# Designing a nanobody against a PqqD family protein

The target was a PqqD family protein from Gammaproteobacteria incertae sedis.

Target sequence: MKMDLDKTKYFFRIVPFNAEGEQISVIDVLENFSANELDAWLGTVVALADGQHTVQELFDHLGGHYEAGPPESFETTLGSVFDRLLEAEVIRLGDEQVELPEYLAVPFNLQERETAIESMVSDGYITQEHLTKH

Starting nanobody, numbered sequentially: QVQLQESGGGLVQAGGSLRLSCAASGTISSILFAGWYRQAPGKERELVASIFKNRNTNYADSVKGRFTISRDNAKNTVYLQMNSLKPEDTAVYYCAVLPRESRLSYSSLVYWGQGTQVTVSS

Here is the predicted structure of the unmutated complex.
């Protein structure tokens, strides 16, 4: 079912991510911080999901890369990418700009791992019980 | 586009000090995150120190108490003060910068310096 995407909303990551060149991966904190590589479309949206931009701004930005205007399938393709990321709980939409905590704002592979995990626990993003059982 | 200018590397005797600099210029309003990473021959690149926009800092265990990362927001420059250097600190040091862009115009998410050699003789 095509989602009724409100492009006035801000979009932001709710999982950590790795950035290795152009390769974007999302981190599954519940599966021992495993990295899951994303295809180019999914990765681009996740990389830009900093909570400081609306969905409309992203559509305009990506659509602007086409000299003759975006292809007819552009809206449907990008909409589907959003549907997939929202359904997988990789991103979320909000009415206002969101300041992400450091472990979501900065690629996880660039951060000091133990300190980032301590911040996740301190913020209640993950529980200490989860860490010890995995 | 963002350009990084690294400086301050070189040859130093054990126990000596060096100060690395990484100046960001171009289309950049501020630095959200910066880090110094190092890579010795045959080894993987490792985080040495990092600093966030709110000035939270992190250090590798091997450099705690000897290295200090700092930033000058007016100059968009990040520094690594390296004291009490050991031969084990010998590596190519890289600066990485994640800018906070004021508009949606991303050609690269993270910018890397070209690397500067630090050699600590025994």
């Amino acid at each position: 079912m095509k989602m009724d995407l409100d492009k006035t909303k801000y979009f932001f990551r709710i999982v950590p991510f790795n950035a290795e060149g152009e390769q974007i991966s999302v981190i599954d904190v519940l599966e021992n911080f495993s990295a899951n590589e994303l295809d180019a479309w999914l990765g681009t949206v996740v990389a830009l999901a900093d909570g400081q931009h609306t969905v409309q701004e992203l559509f305009d930005h990506l659509g602007g890369h086409y000299e003759a205007g975006p292809p007819e399938s552009f809206e449907t393709t990008l909409g589907s990418v959003f549907d997939r990321l929202l359904e997988a709980e990789v991103i979320r939409l909000g009415d206002e700009q969101v300041e992400l905590p450091e472990y979501l704002a900065v690629p996880f592979n660039l951060q000091e791992r133990e300190t980032a995990i301590e911040s996740m626990v301190s913020d209640g993003y993950i529980t200490q019980e989860h860490l010890t059982k995995h | 586009q963002v350009q990084l200018q690294e400086s301050g590397g070189g040859l130093v005797q054990a126990g000596g000090s060096l100060r690395l600099s990484c100046a960001a210029s171009g289309t950049i309003s501020s630095i959200l995150f910066a880090g110094w990473y190092r890579q010795a021959p045959g080894k993987e690149r490792e985080l040495v120190a990092s600093i966030f926009k709110n000035r939270n800092t992190n250090y590798a265990d091997s450099v705690k108490g000897r290295f200090t990362i700092s930033r000058d927001n007016a100059k968009n420059t990040v520094y690594l003060q390296m004291n009490s250097l050991k031969p084990e600190d010998t590596a190519v040091y890289y600066c990485a910068v994640l800018p906070r862009e004021s508009r949606l115009s991303y050609s690269s998410l993270v910018y890397w310096g070209q690397g500067t050699q630090v050699t600590v003789s025994s």

All structures and binding outcomes described here were computed, and none was measured.

## CDR2 and the patch around target Leu110

F52N + V110S, when placed in the starting sequence, shifted predicted binding sharply for the worse. In CDR2, Phe52 had rested against target Glu102, Val106 and Gln111, whereas Asn52 only hydrogen-bonded to Glu102. In CDR3, Ser110 hardly reached target Leu110, which Val110 had covered. The pose moved, probably because both small polar replacements removed nonpolar surface.

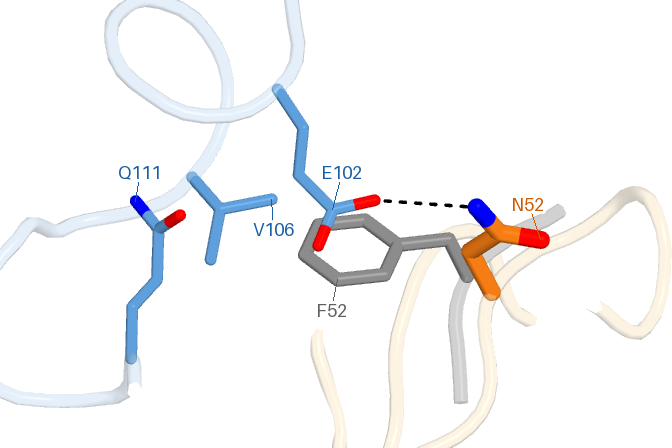
F52N beside target Glu102, Val106 and Gln111, with the old side chain gray, the new one orange and target residues blue. Throughout, dashed lines are the polar contacts of just the one model drawn; some don't hold up in repeat predictions, and the text doesn't count them.

F33T + Y59F rendered the binder far less potent in the prediction, and no reliable pose emerged. Phe33 in CDR1 had lain against target Val106 and Leu110, while Tyr59 in CDR2 had made no lasting contact. Losing the Phe33 ring was the likelier cause, although the pair did not isolate it.

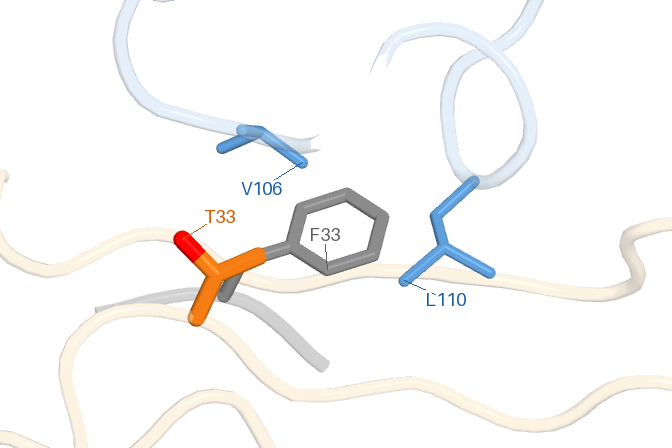
F33T with target Val106 and Leu110.

Once N56P + V110I was made, the modelled interaction stayed about as strong as before. Pro56 gave up only a marginal CDR2 contact with target Glu102. Ile110, branched and nonpolar like valine, still met target Leu110 and also reached Pro107. Gains and losses elsewhere may have balanced, and the parent sequence was retained.

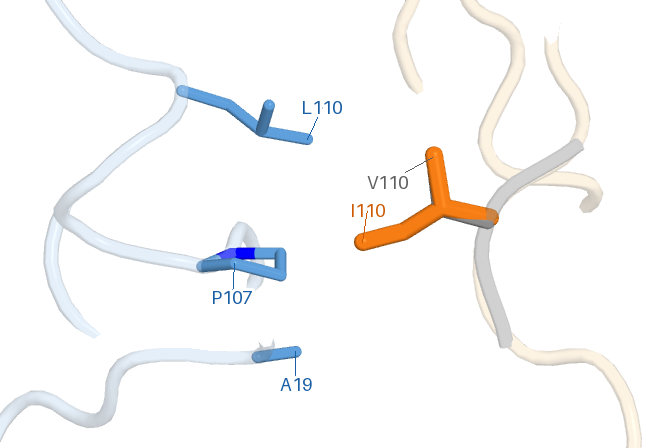
V110I with target Ala19, Pro107 and Leu110.

L98I + L109K, introduced into CDR3 of the parent sequence, was highly unfavorable for predicted binding. Ile98 leaned on target Pro107 instead of Val106. Leu109 had contacted target Phe17, but Lys109 found no steady partner, as might be expected of a charge at a nonpolar surface. Binder Arg100 also lost its salt bridge to target Glu99.

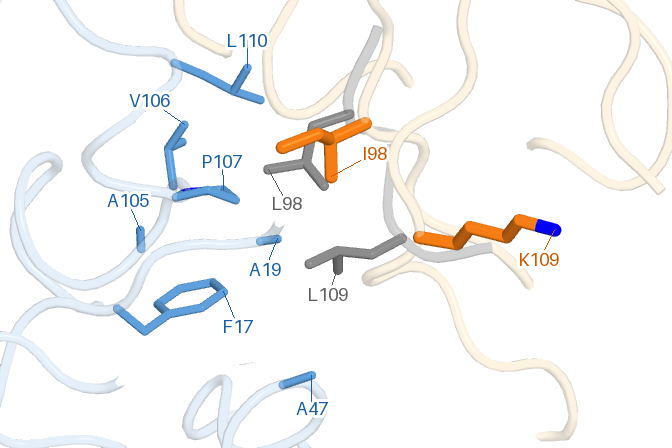
L98I + L109K near target Phe17, Val106 and Pro107.

N58Y + V110R left the binder much less potent by computation, without a dependable pose. Asn58 in CDR2 had fitted against target Glu112 and Thr115, hydrogen-bonding to the latter, and Val110 had met target Leu110. A bulky ring at the first site or a long, charged chain at the second could have disrupted the fit.

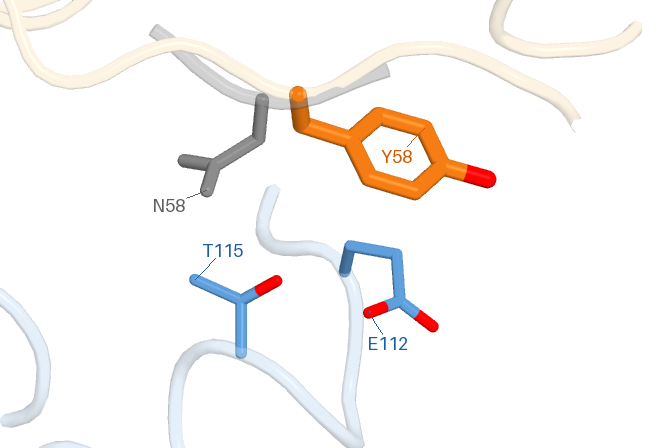
N58Y with target Glu112 and Thr115.

## CDR3 and the surface around target His61

With R100M + L104F in place, the predicted interaction was essentially preserved, and the parent sequence stood. Met100 lost the arginine's contact with target Gln52 and its salt bridge to Glu99. Phe104 kept the leucine's contacts with target Leu48, His53, Glu57, Leu58 and His61, including a backbone hydrogen bond to His61, and added Phe11. This pocket apparently had room for a ring, and either the salt bridge mattered little or the extra packing offset its loss.

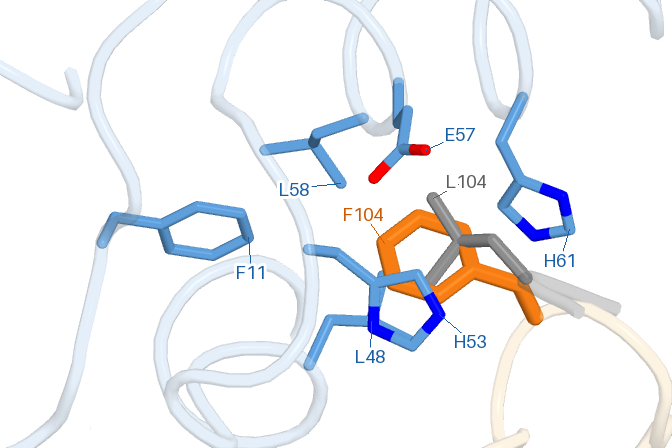
L104F among target Phe11, Leu48, His53, Glu57, Leu58 and His61.

F52P + N58H moved computed binding strongly in the unfavorable direction. Pro52 retained target Glu102 but no longer reached Val106 or Gln111. His58 stayed against target Glu112 and Thr115 without the hydrogen bond. Both changes thinned the CDR2 contacts, so neither could be blamed alone.

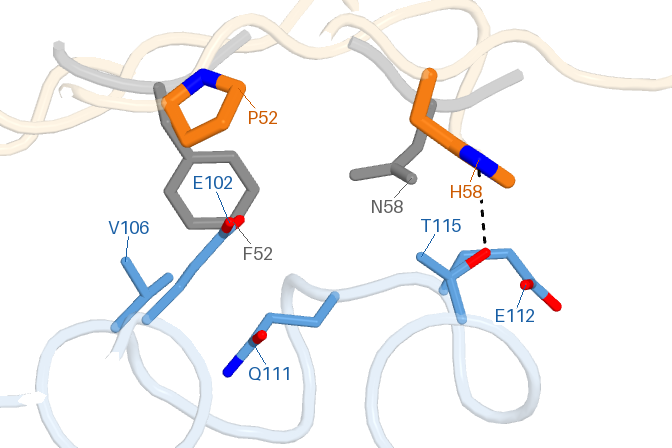
F52P + N58H with target Glu102, Val106, Gln111, Glu112 and Thr115.

L104D + Y106S made the binder less potent in the model. Asp104 left the pocket that leucine had filled and only grazed target His61 and His65. Ser106 lost the tyrosine's faint contact with His61. A carboxylate was probably ill suited to a site lined by target leucines and the like-charged Glu57.

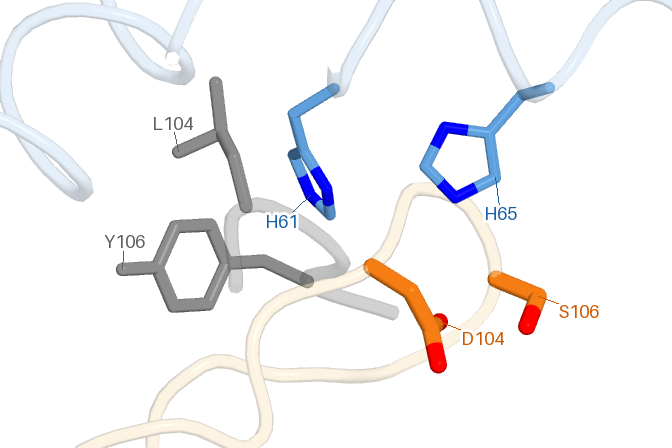
L104D + Y106S near target His61 and His65, with the old binder laid onto the new pose.

Once L104P + S105E was made, the predicted interaction was undermined. Pro104 kept target Leu48, His53 and the backbone hydrogen bond to His61, but no longer packed against Glu57, Leu58 or His61. Glu105 merely brushed target Leu48, where serine had brushed His61. The backbone bond apparently could not substitute for a well-filled pocket.

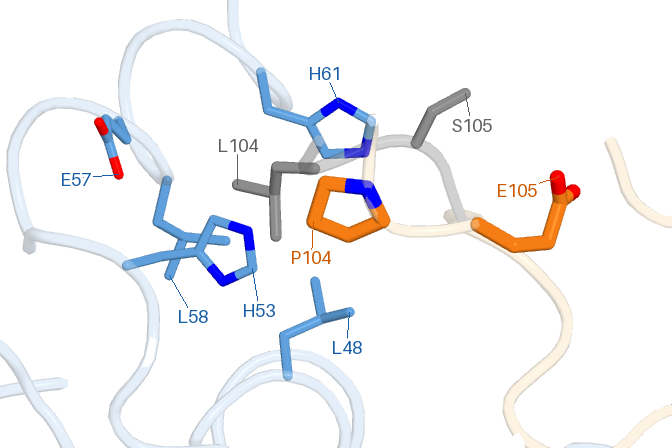
L104P + S105E with target Leu48, His53, Glu57, Leu58 and His61.

## CDR1 and the middle of CDR3

L32R + Y106I, when placed in the parent sequence, shifted predicted binding favorably. In CDR1, Leu32 had scarcely met target Ala105, whereas Arg32 formed salt bridges with Glu99 and Glu102 and a hydrogen bond to the Leu100 backbone. Ile106 settled against target Glu22, Thr44 and Ala47, and binder Ser102 gained a hydrogen bond to target Asp50. Charge pairing and new packing could each have helped, and this candidate became the parent sequence.

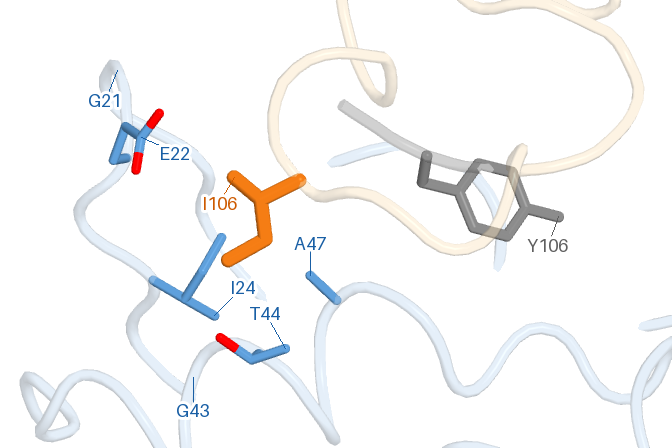
Y106I near target Glu22, Ile24, Thr44 and Ala47, with the old binder laid onto the new pose.

R32E + F33Y rendered the binder less potent in the prediction. Glu32 lost the arginine's bonds and only skimmed target Ala105 and Val106, consistent with repulsion from the acidic patch. Tyr33 stayed on target Val106 but exchanged packing against Leu110 for a hydrogen bond to its backbone. Binder Asn58 also lost its hold on target Glu112 and its bond to Thr115.

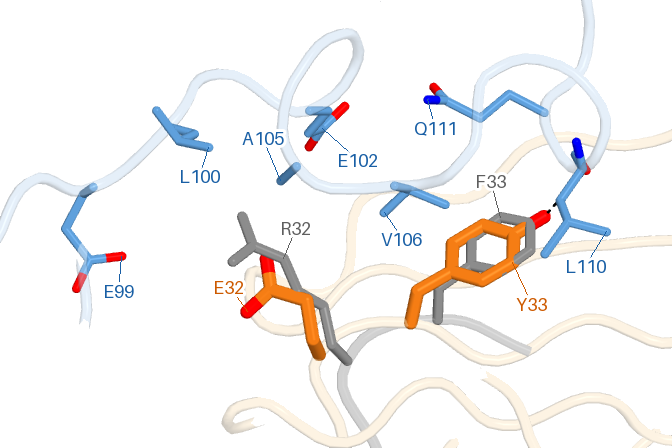
R32E + F33Y with target Glu99, Glu102, Val106 and Leu110.

After S30G + R103T was made, the computed interaction was strengthened, and both changes were carried forward. Neither serine nor glycine at CDR1 position 30 made a steady contact. Arg103 had lightly touched target His61, and Thr103 was just as loosely placed near His53. Binder Lys53 gained a salt bridge to target Glu99, but the changed residues' own contacts did not explain the gain.

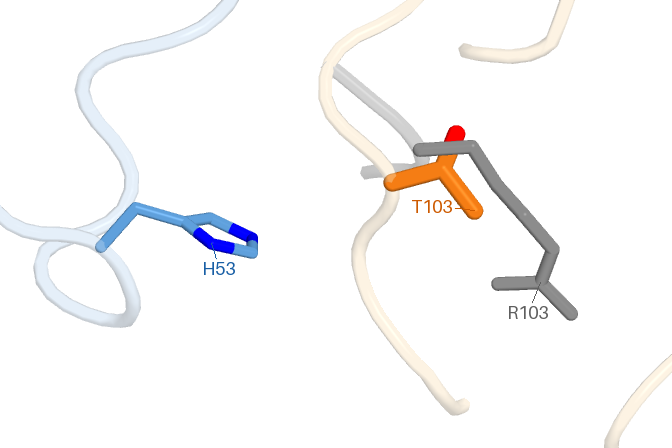
R103T beside target His53.

## CDR3 and the neighboring loops

F52Y + L98Y, added to the parent sequence, shifted predicted binding unfavorably. Tyr52 kept the phenylalanine's contacts and added a hydrogen bond to target Gln111, while Tyr98 met target Val106 and Pro107 as leucine had. Farther along CDR3, however, Ser102 lost its hydrogen bonds to target Asp50 and His53, and Ile106 left target Ala47. The added bulk may have displaced the loop.

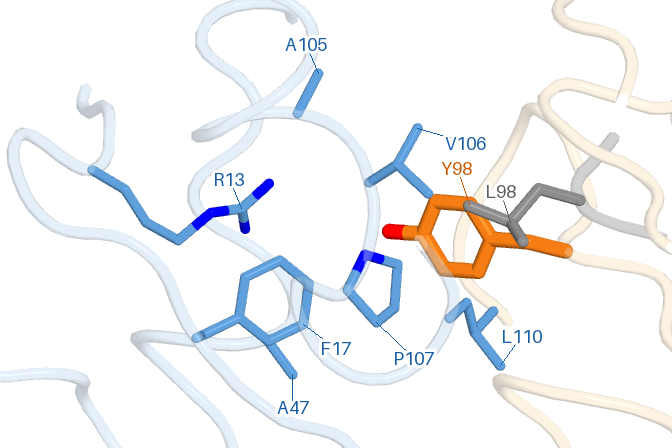
L98Y near target Phe17, Val106, Pro107 and Leu110.

S102G + V110L lowered the binder's expected potency. Ser102 had bonded to target Asp50 and His53 and rested on Gln52, but glycine made only glancing contact there. The binder's new Leu110 still met the target's Leu110. Other CDR3 contacts, with target Phe17, Glu22 and Leu48, disappeared, perhaps because glycine loosened the loop or leucine repositioned it.

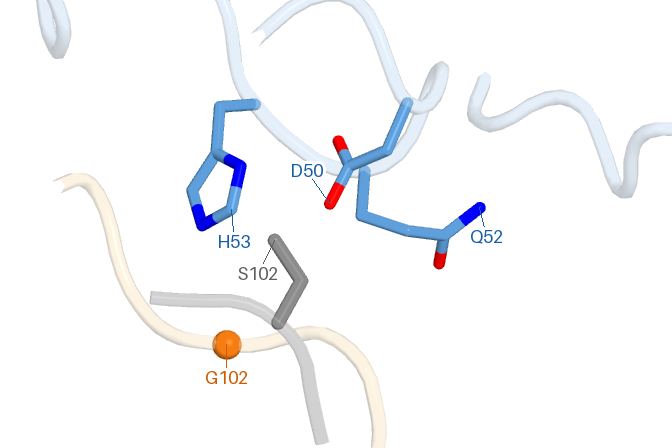
S102G with target Asp50, Gln52 and His53.

Once K53N + L109W was made, the modelled interaction was severely undermined. Neutral Asn53 in CDR2 could not keep the salt bridge to target Glu99, and Trp109 lay against target Ala47 instead of Phe17. Binder Arg32 also lost its pairing with target Glu102, and Phe33 came away from target Leu110. Lost charge and an oversized ring were both plausible causes.

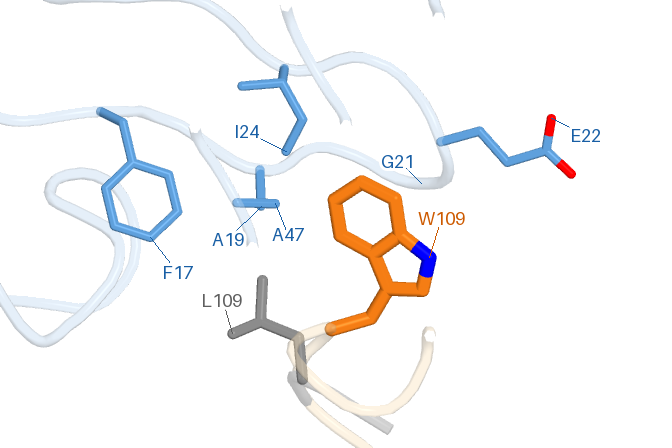
L109W near target Phe17, Ile24 and Ala47.

R32Y + L109W, when placed in the parent sequence, shifted predicted binding far in the unfavorable direction. Tyr32 rested on target Ala105 and Val106, forfeiting the salt bridges to Glu99 and Glu102. Trp109 left target Phe17 for Ile24, Ala47 and Leu48, while binder Leu104 lost target Leu58. Both candidates with Trp109 had fared poorly, but each had also removed a positive charge, so its own effect remained uncertain.

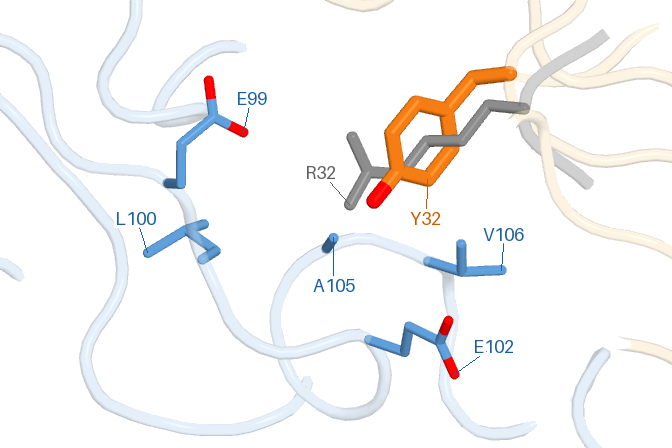
R32Y with target Glu99, Glu102, Ala105 and Val106.

R32L + I106Y rendered the binder less potent by prediction. Leu32 hardly reached target Ala105 and Val106 and could form no salt bridges. Tyr106 had no stable partner, whereas isoleucine had met target Glu22, Ile24 and Ala47. Restoring these starting residues supported the value of Arg32 and Ile106 as a pair without separating their contributions.

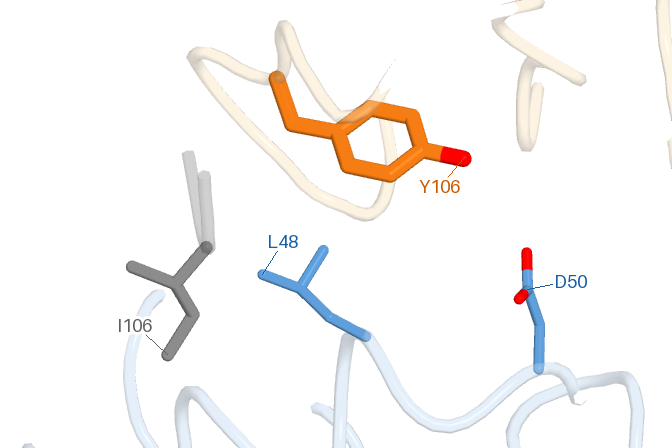
I106Y near target Leu48 and Asp50, with the old binder laid onto the new pose.

Once L98V + S102P was made, the predicted interaction was strengthened, and both changes were kept. The shorter Val98 eased away from target Val106 and Pro107. Pro102 gave up the serine's hydrogen bonds but packed against target Asp50 and Gln52, so those bonds were apparently dispensable. Binder Arg32 gained contact with target Val106, Ile106 reached Leu48, and Leu109 moved from Phe17 to Ala47. Proline may have stiffened CDR3, or valine may have given it room to settle.

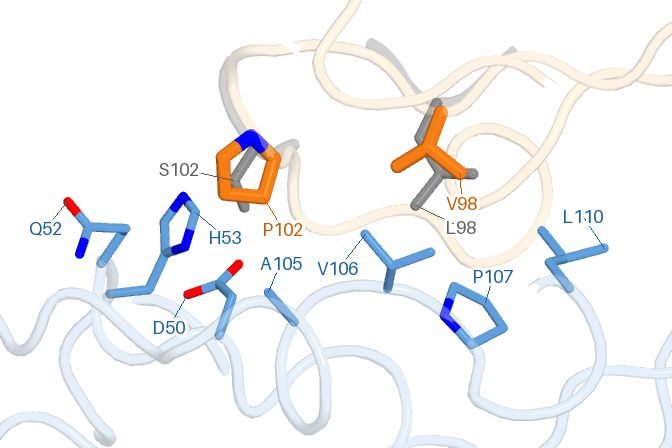
L98V + S102P with target Asp50, Gln52, His53, Val106 and Pro107.

## The interface as a whole

The best design carried S30G + L32R + L98V + S102P + R103T + Y106I. It had a confidently modelled interface and was predicted to bind far better than the starting nanobody.

Final sequence: QVQLQESGGGLVQAGGSLRLSCAASGTISGIRFAGWYRQAPGKERELVASIFKNRNTNYADSVKGRFTISRDNAKNTVYLQMNSLKPEDTAVYYCAVVPREPTLSISSLVYWGQGTQVTVSS

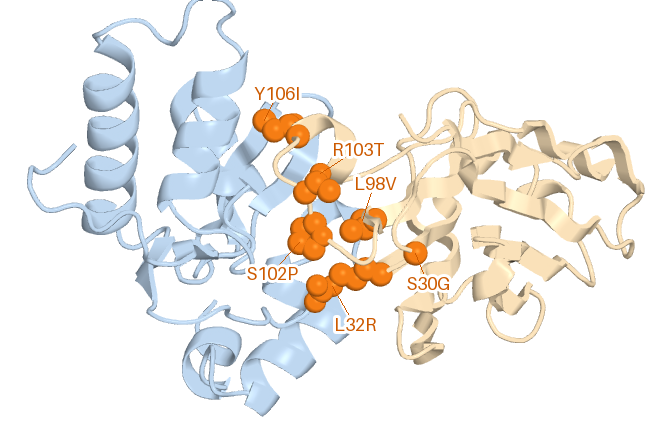
The final complex, with the target pale blue, the binder pale orange and side chains that differ from the start as orange spheres.

Because changes came in pairs, the preferences at single positions were inferences. The predictions favored nonpolar cover over target Val106, Pro107 and Leu110, supplied by binder Phe33 and Val110 together with framework Tyr37 and Trp112. Isoleucine was tolerated at binder position 110. Alongside this patch, they favored Phe52 against target Glu102 and Gln111, and the small amide of Asn58 at target Thr115. The acidic target residues Glu99 and Glu102 were best met by positive charge, from binder Arg32 and Lys53.

In CDR3, the predictions favored leucine or phenylalanine at position 104, filling the pocket between target Leu48 and His61. Aliphatic Ile106 and Leu109 suited the surface around target Ala47, and compact Val98 with Pro102 suited the loop as a whole.

The predictions disfavored candidates that removed the rings at binder positions 33 or 52, replaced Asn58 with a ring, or gave up the positive charge at 32 or 53. They also disfavored aspartate or proline at 104, polar or charged side chains at 109 or 110, bulky aromatics at 98 or 109, and glycine at 102.